# Mutational analysis of an antibody Fv against a cellobiose-specific IIB component

The target was the cellobiose-specific IIB component of a sugar phosphotransferase system from Bacillota. Its site comprised helical surfaces and adjoining loops.

Target sequence: MKKIVLICVAGMSTSLLVSHMRDAAKADNYECEINAYPIANAPNVIPEADIVLLGPQVKYMANKLKTEYPEKLIEAIDMRVYGMIDGKGALAQARRVMGE

Starting Fv: VH: QVQLVQSGAEVKKPGASVKVSCKASGYTFTDYNMHWVRQAPGQGLEWIGEFLPLFRETNYNEKFKSKATMTVDTSTNTAYMELSSLRSEDTAVYYCASSDDWDLPGLMEYWGQGTLVTVSS VL: DIQMTQSPSSLSASVGDRVTITCSASSSLILLYWYQQKPGKAPKLLIYDASNLASGVPSRFSGSGSGTDYTFTISSLQPEDIATYYCQQYYVAHTTFGQGTKVEIK

Backbone model:
């Protein structure tokens, strides 16, 4: 069971994106756990994640986070995927980066 | 070249509201954040908030979330900030500011000329 | 609340002096910018991402620092550098300006 962690600013777009990702996973019978957290939670949630997706307001931290967690898959969410609230696209991005 | 042109000075009585405009040109208005910043006479810069057209979201400084309302009109590339329930301490120059770089959030490379709002009885 | 502490609040120096202004942030995961503001004018970007000069900015201006502590330097103060200087931090959808440093020639 894969753990997909989003590090994003809390808000309607993040909540809808997570909900749409969960819907896409259910539609594909893909067993995963998808949750979003603020950056303050990063030390507690990144170690347990199979992949970390960064929201646009957190994207600027990507290189620093990759340095702090060199064994983790950490990627910025495609800007248009986030803006369009494309849960299917975001899930597909996560699975592609994980090699699935 | 990027330009931000703001509406003219306003004089208001306490309790009124005011709507400041900021017309943008020279970049893709709908792709980049617009910030609003105020400066009371003799004081420093205070960030009011930002409008994120791409995400249809607004981030307010908590101090101003009940005072300011930020909107945009994408058909005219114009940002607006409405201040409600004006008080004398709202007297300030109000700036709009933006950039055209997604990798440097918060950057304010382009500034409007400022709009003086004076609140006096 | 995100805090940004800038010091000093004002300084007076002679032409040719090295001037140093500091900013301390409440978090180490920030972007930091420096602005110059002359009376009656909008702020002007000088330095982005702590240490990069904006286009057209003289090389006597520089920035350094990482984590929570940042420094802005004018290597040789010129008369046209009389202004108020502000740092700005960006931290996850929030922006905070320092209180400003007024620079004067004595």
């Amino acid at each position: 069971m894969k753990k997909i962690v989003l590090i994003c600013v809390a808000g309607m777009s993040t909540s809808l994106l997570v909900s749409h990702m969960r819907d896409a996973a259910k539609a594909d019978n893909y067993e995963c756990e998808i949750n979003a957290y603020p950056i303050a939670n990063a030390p507690n949630v990144i170690p347990e994640a199979d992949i970390v997706l960064l929201g646009p307001q957190v994207k600027y931290m990507a290189n620093k986070l990759k340095t702090e967690y060199p064994e983790k898959l950490i990627e910025a969410i495609d800007m248009r995927v986030y803006g369009m609230i494309d849960g299917k696209g975001a899930l597909a991005q996560a699975r592609r980066v994980m090699g699935e | 070249q990027v330009q931000l042109v703001q509406s003219g000075a306003e004089v208001k009585k306490p309790g009124a509201s005011v709507k400041v405009s900021c017309k943008a040109s020279g970049y893709t208005f709908t792709d980049y954040n617009m910030h609003w910043v105020r400066q009371a006479p003799g004081q420093g810069l205070e960030w009011i908030g930002e409008f994120l057209p791409l995400f249809r979201e607004t981030n307010y400084n908590e101090k101003f979330k009940s005072k300011a309302t930020m909107t945009v009109d994408t058909s005219t590339n114009t940002a607006y900030m409405e201040l409600s329930s004006l008080r004398s301490e709202d007297t300030a120059v109000y700036y709009c500011a933006s950039s055209d770089d997604w990798d440097l959030p918060g950057l304010m490379e382009y500034w409007g000329q400022g709009t003086l709002v004076t609140v006096s009885s | 609340d995100i805090q940004m502490t800038q010091s000093p609040s004002s300084l007076s120096a002679s032409v040719g002096d090295r001037v140093t202004i500091t900013c301390s942030a409440s978090s180490s995961l920030i972007l930091l910018y420096w602005y110059q503001q002359k009376p009656g004018k909008a702020p002007k970007l000088l330095i982005y991402d702590a240490s990069n000069l904006a286009s057209g900015v003289p090389s006597r201006f520089s920035g350094s620092g990482s984590g929570t502590d940042y420094t802005f330097t004018i290597s040789s103060l010129q008369p046209e550098d009389i202004a108020t200087y502000y740092c700005q931090q960006y931290y996850v959808a929030h922006t905070t300006f320092g209180q400003g440093t007024k620079v004067e020639i004595k």

On the target, loop residues P56 and Q57 lay beside two helical patches: K59, Y60, M61 and K64, and M79, Y82 and G83. Numbering was sequential along each chain. All structures and outcomes were computational predictions, untested by experiment.

## 1. Heavy-chain L54R; light-chain S28G, Y90W

Originally, heavy-chain L54 rested on target M79, the light-chain S28 backbone hydrogen-bonded to target K64, and light-chain Y90 lay against target Y60. The computed call was far worse. No reliable complex emerged to explain this, and the starting design remained the parent.

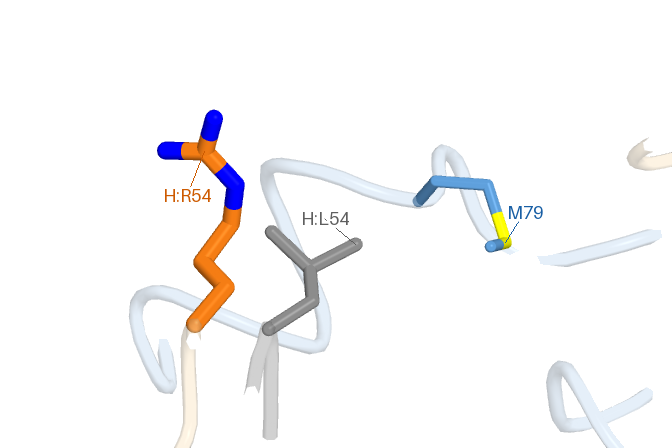
Heavy-chain L54R overlaid on the parent's pose near target M79, with the old side chain gray, the new orange and the target blue. These views use one predicted model apiece and draw its polar contacts as dashes; some don't hold up in repeat predictions, and the text doesn't count them.

## 2. Heavy-chain L52Y, E57S; light-chain Y91V

Heavy-chain L52 grazed target Q57, heavy-chain E57 hydrogen-bonded to target S13, and light-chain Y91 contacted target M61. With the parent as baseline, these mutations sharply lowered predicted affinity. The candidate could not be placed confidently, although shortening two contacting side chains may have contributed.

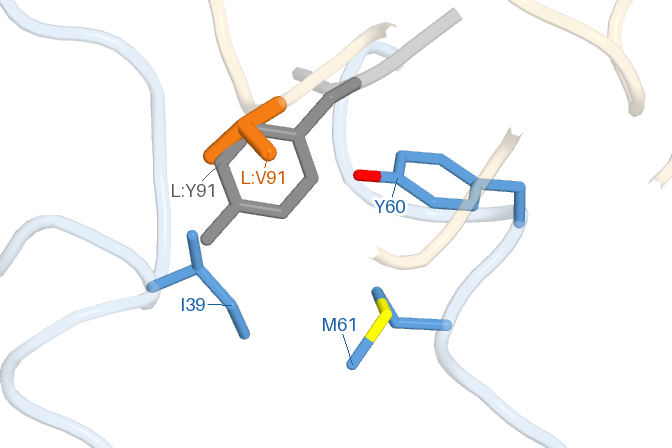
Light-chain Y91V with target I39, Y60 and M61.

## 3. Light-chain L29Y, Y90Q

Light-chain L29 contacted target M61 and K64 and made a backbone hydrogen bond to target Y60, against which light-chain Y90 rested. Against the parent, the pair was predicted to give a better binder, and it was carried forward.

Light-chain Y29 kept the leucine's contacts and added a hydrogen bond to target E68. Light-chain Q90 only brushed target Y60, and light-chain Y91 and A93 lost their packing. The tyrosine, whose ring packs while its hydroxyl reaches a carboxylate, plausibly outweighed these losses, but neither mutation was tried alone.

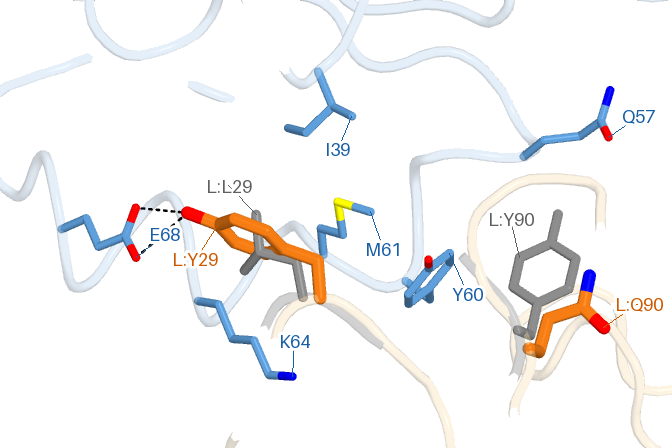
Light-chain L29Y and Y90Q with target Y60, M61, K64 and E68.

## 4. Heavy-chain E57V; light-chain I30V, V92S, A93S

Heavy-chain E57 hydrogen-bonded to target S13, and the light-chain V92 backbone to target Y60. Light-chain I30 and A93 grazed target Y60 and Q57, respectively. With these mutations applied, predicted binding stayed roughly flat, and the parent was kept.

Hydrogen bonds to target S13 and K64 disappeared, while light-chain S93 met target V9 and light-chain Y29 reached target L65, perhaps in compensation. Light-chain S92 preserved the backbone bond.

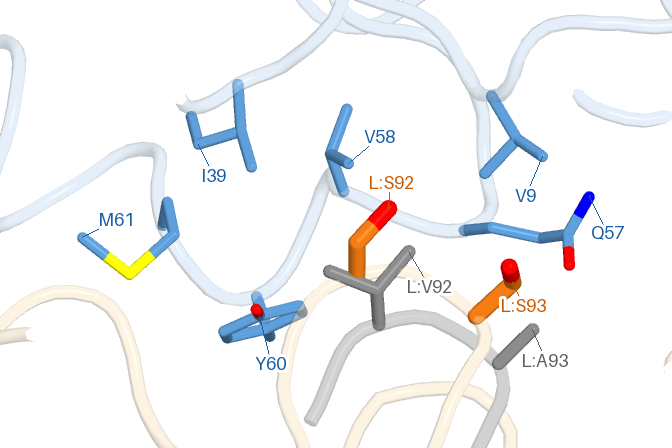
Light-chain V92S and A93S with target V9, Q57 and Y60.

## 5. Heavy-chain L52W, F55I; light-chain Q90Y, A93G

Heavy-chain L52 contacted target Q57, and heavy-chain F55 covered target P56, M79, Y82 and G83. Light-chain Q90 and A93 only skimmed target Y60 and Q57. The prediction: a better binder, which became the parent.

Heavy-chain W52 spanned target P56 and Q57, while heavy-chain I55 kept the phenylalanine's partners and added target Q57. The restored light-chain Y90 again lay against target Y60, and light-chain G93 grazed target V9. Nearby, heavy-chain L54 engaged target M79, and light-chain V92 target I39. Broader packing probably explained the collective gain.

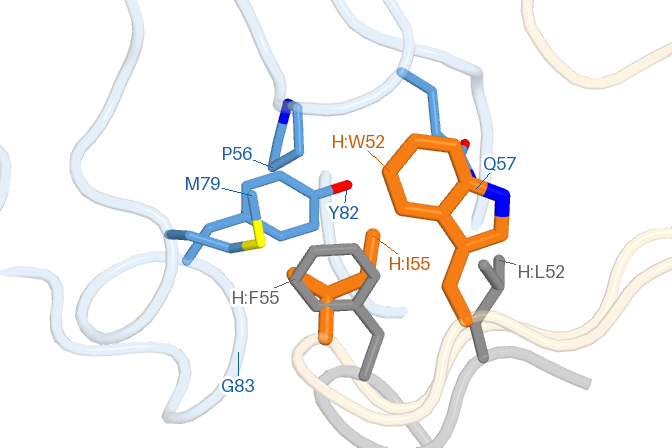
Heavy-chain F55I and L52W with target P56, Q57, M79 and Y82.

## 6. Heavy-chain D103N; light-chain Y29T, I30V, Y90E

Heavy-chain D103 formed a salt bridge with target K59, and light-chain Y29 engaged target I39, Y60, M61, K64 and E68. Light-chain Y90 and, marginally, I30 touched target Y60. The computed call was far worse, with no dependable structure. Removing the bridge's negative charge and two aromatic rings was a plausible cause.

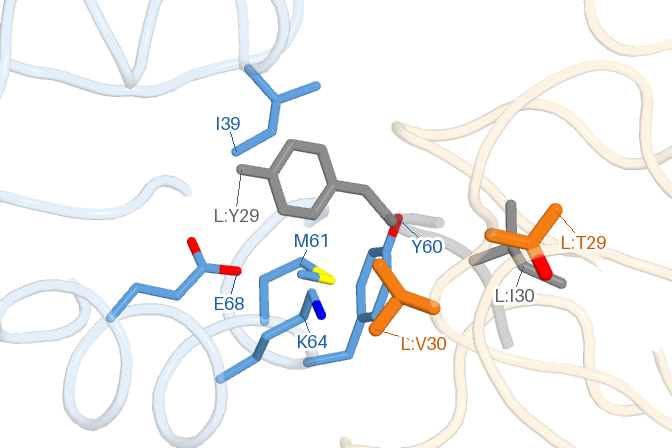
Light-chain Y29T and I30V overlaid on the parent's pose near target Y60, K64 and E68.

## 7. Heavy-chain N59D; light-chain Y91F, V92A

Heavy-chain N59 scarcely reached target Q57. Light-chain Y91 and V92 contacted target I39, and the valine also met target Y60 through packing and a backbone hydrogen bond. Relative to the parent, the mutations raised predicted affinity, and all were carried forward.

Heavy-chain D59 and E57 now both hydrogen-bonded to target Q57, the glutamate leaving target S13. Light-chain F91 spanned target I39 and M61, while light-chain A92 kept only the backbone bond. Carboxylates accept hydrogen bonds from glutamine, and phenylalanine suits nonpolar neighbours, so either feature may have helped.

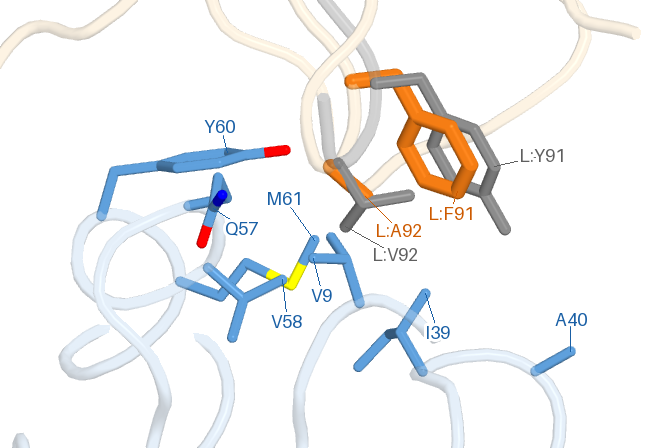
Light-chain V92A and Y91F with target I39, Y60 and M61.

## 8. Heavy-chain W52V, W102K, D103Q; light-chain I30M

Heavy-chain W52 covered target P56, Q57 and M79, the last shared with heavy-chain W102. Heavy-chain D103 paired with target K59, and light-chain I30 grazed target Y60. Against the parent, this was predicted to be a far poorer binder. Its placement was uncertain, but losing both tryptophans and the salt bridge was probably costly.

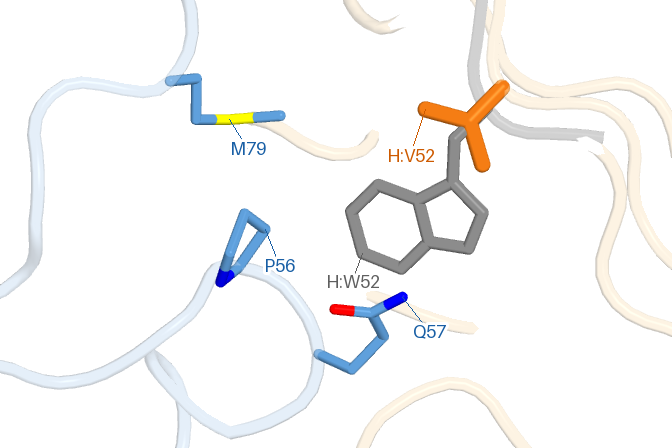
Heavy-chain W52V overlaid on the parent's pose near target P56, Q57 and M79.

## 9. Heavy-chain L54I, D59F; light-chain S28G, Y90D

Heavy-chain L54 contacted target M79, and heavy-chain D59 hydrogen-bonded to target Q57. Light-chain S28 skimmed target K64, and light-chain Y90 rested on target Y60. With these mutations applied, predicted binding fell steeply.

Heavy-chain I54 added target R80, but heavy-chain F59 replaced a hydrogen bond with packing. Light-chain D90 hardly reached target Y60, which also lost heavy-chain P105. Poorer engagement of target Q57 and Y60 was the likely cost.

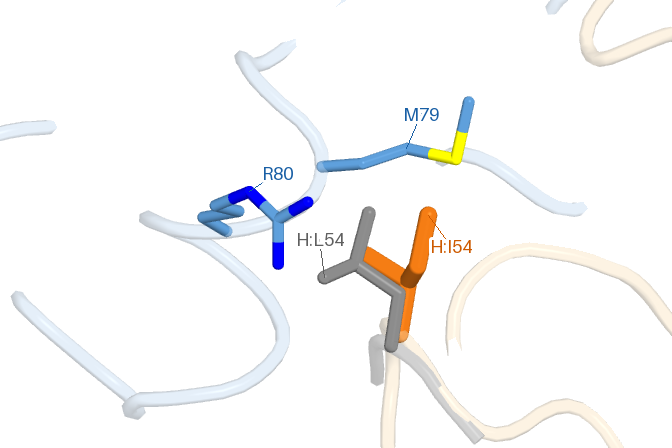
Heavy-chain L54I with target M79 and R80.

## 10. Heavy-chain D59S, P105V; light-chain Y29T, L31Y

Heavy-chain D59 bonded to target Q57, heavy-chain P105 and light-chain L31 flanked target Y60, and light-chain Y29 lay along the helix carrying target E68. The prediction: a much worse binder. Without a trustworthy complex, disrupted packing along that helix remained a conjecture.

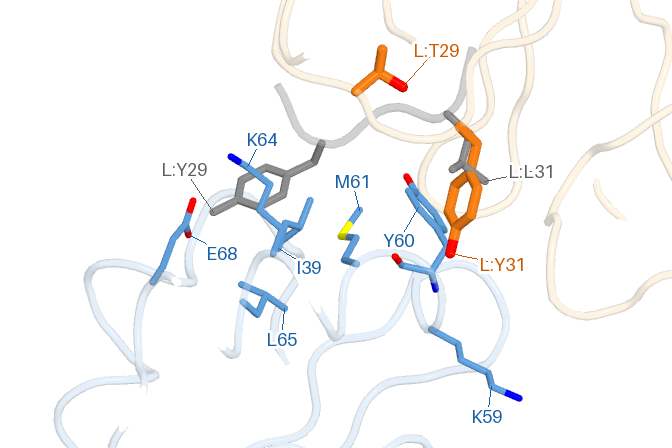
Light-chain Y29T and L31Y overlaid on the parent's pose near target Y60, M61 and E68.

## 11. Heavy-chain L54K; light-chain A92M, G93S

Heavy-chain L54 contacted target M79, the light-chain A92 backbone bonded to target Y60, and light-chain G93 grazed target V9 and Q57. The computed call was far worse.

Light-chain M92 gained target V9, P38, I39, V58 and M61, and light-chain S93 met target Q57. However, heavy-chain K54 and W52 no longer packed against target M79, and heavy-chain E57 and D59 lost their bonds to target Q57. The added contacts apparently could not compensate.

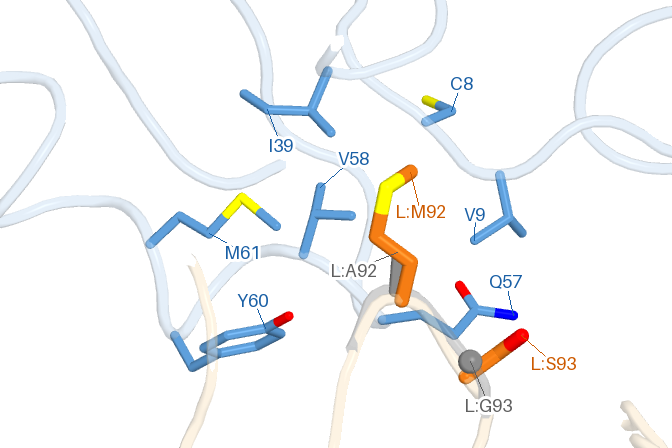
Light-chain A92M and G93S with target V9, I39, Q57 and M61.

## 12. Heavy-chain W52M, I55M

Together, heavy-chain W52 and I55 covered target P56, Q57, M79, Y82 and G83. With the parent as baseline, the pair greatly lowered predicted affinity. Neither methionine packed against target M79 or G83, and the bond from light-chain Y29 to target E68 disappeared. Flexible side chains probably fitted this surface less well than stiffer ones.

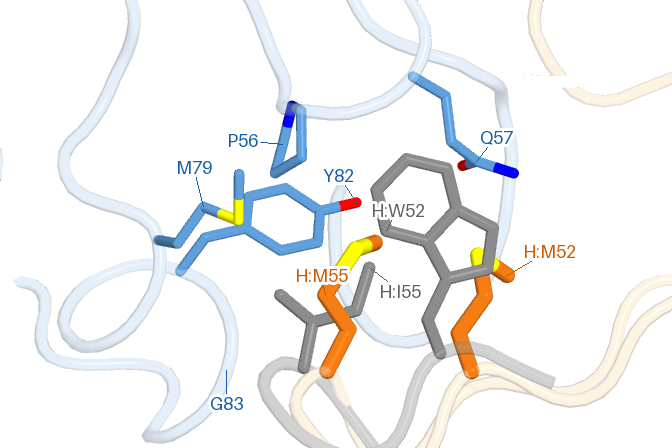
Heavy-chain I55M and W52M with target P56, M79 and Y82.

## 13. Heavy-chain I55V, E57K; light-chain S28D, F91Y

Heavy-chain I55 covered the target M79 patch, and heavy-chain E57 bonded to target Q57. Light-chain S28 grazed target K64, and light-chain F91 spanned target I39 and M61. Against the parent, a far poorer binder was predicted.

Heavy-chain V55 lost target G83, heavy-chain K57 merely rested on target Q57, and light-chain Y91 lost target M61. These losses seemingly outweighed a backbone bond from light-chain D28 to target K64.

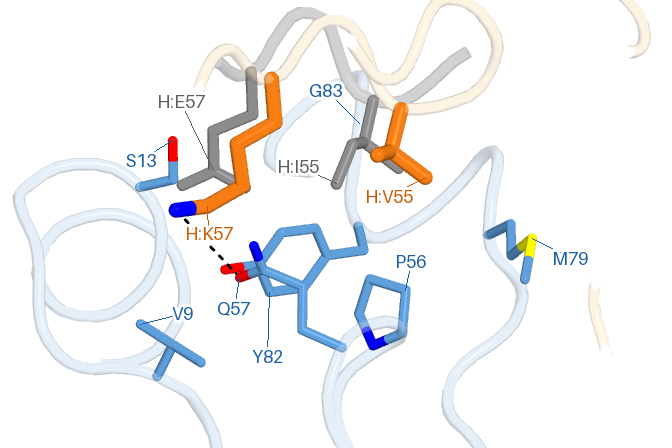
Heavy-chain I55V and E57K with target Q57, M79 and G83.

## 14. Heavy-chain L54W, P105L

Heavy-chain L54 and P105 contacted target M79 and Y60, respectively. With both mutations applied, predicted binding dropped sharply. No convincing complex was obtained; excess bulk or loss of proline's restraint on the loop may have been responsible.

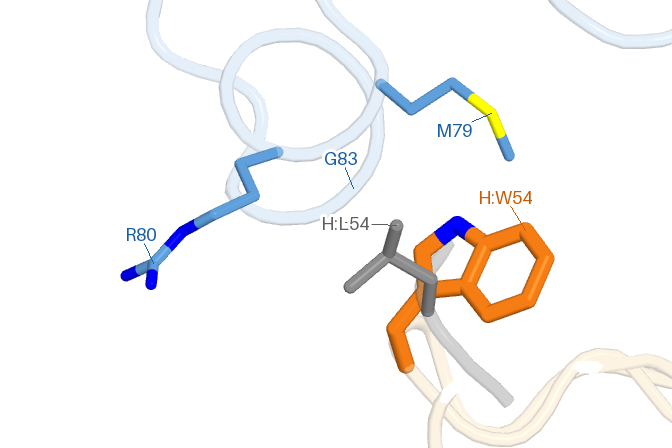
Heavy-chain L54W overlaid on the parent's pose near target M79, R80 and G83.

## 15. Heavy-chain L54I, R56S; light-chain Y90K, A92V

Heavy-chain L54 contacted target M79, heavy-chain R56 skimmed target G83, and light-chain Y90 and A92 engaged target Y60. The prediction: a much worse binder, with no reliable placement. Earlier parents had carried light-chain V92, so the other mutations seemed likelier causes.

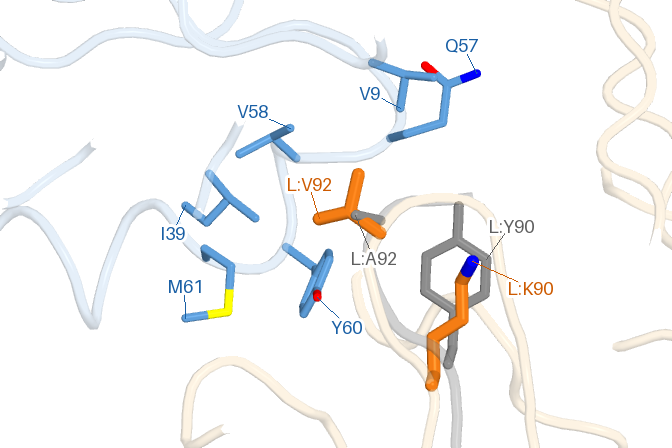
Light-chain A92V and Y90K with target I39, Y60 and M61.

## 16. Heavy-chain W52K; light-chain Y90Q, A92N

Heavy-chain W52 covered target P56, Q57 and M79, while the light-chain Y90 ring and A92 backbone held target Y60. The computed call was far worse, and the complex was uncertain. Light-chain Q90 had been tolerated in candidate 3, tentatively implicating the other mutations, such as lysine facing a largely nonpolar patch.

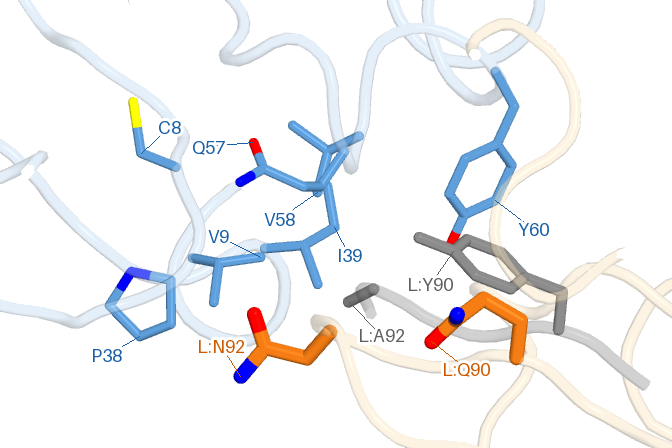
Light-chain A92N and Y90Q with target V9, I39 and Y60.

## The resulting design and the target's preferences

Candidate 7 was the best overall and was predicted to bind far better than the starting Fv. It carried heavy-chain L52W, F55I and N59D with light-chain L29Y, Y91F, V92A and A93G, and its interface was modelled with confidence.

Final Fv: VH: QVQLVQSGAEVKKPGASVKVSCKASGYTFTDYNMHWVRQAPGQGLEWIGEFWPLIRETDYNEKFKSKATMTVDTSTNTAYMELSSLRSEDTAVYYCASSDDWDLPGLMEYWGQGTLVTVSS VL: DIQMTQSPSSLSASVGDRVTITCSASSSYILLYWYQQKPGKAPKLLIYDASNLASGVPSRFSGSGSGTDYTFTISSLQPEDIATYYCQQYFAGHTTFGQGTKVEIK

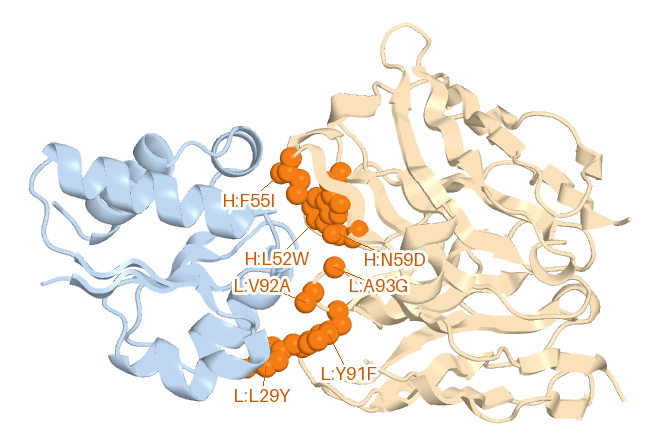
The final complex, with the target pale blue, the binder pale orange and side chains differing from the start as orange spheres.

Because mutations always came in groups, preferences at single positions remained inferences. On the heavy chain, the predictions favored hydrophobic W52, L54, I55 and W102 around target M79. They also favored heavy-chain carboxylates: E57 and D59 facing target Q57, and D103 facing target K59.

Target Y60 was best enclosed by heavy-chain P105 and light-chain L31 and Y90, with a small residue at light-chain position 92 supplying a backbone hydrogen bond. Aromatic light-chain Y29 and F91 suited target I39 and M61, the tyrosine also reaching target E68.

The predictions disfavored sets of mutations that put charges at packing positions, removed the carboxylates, shortened light-chain Y29 or replaced heavy-chain W52. Extra bulk was also disfavored when its new contacts came at the expense of those to target Q57 and M79.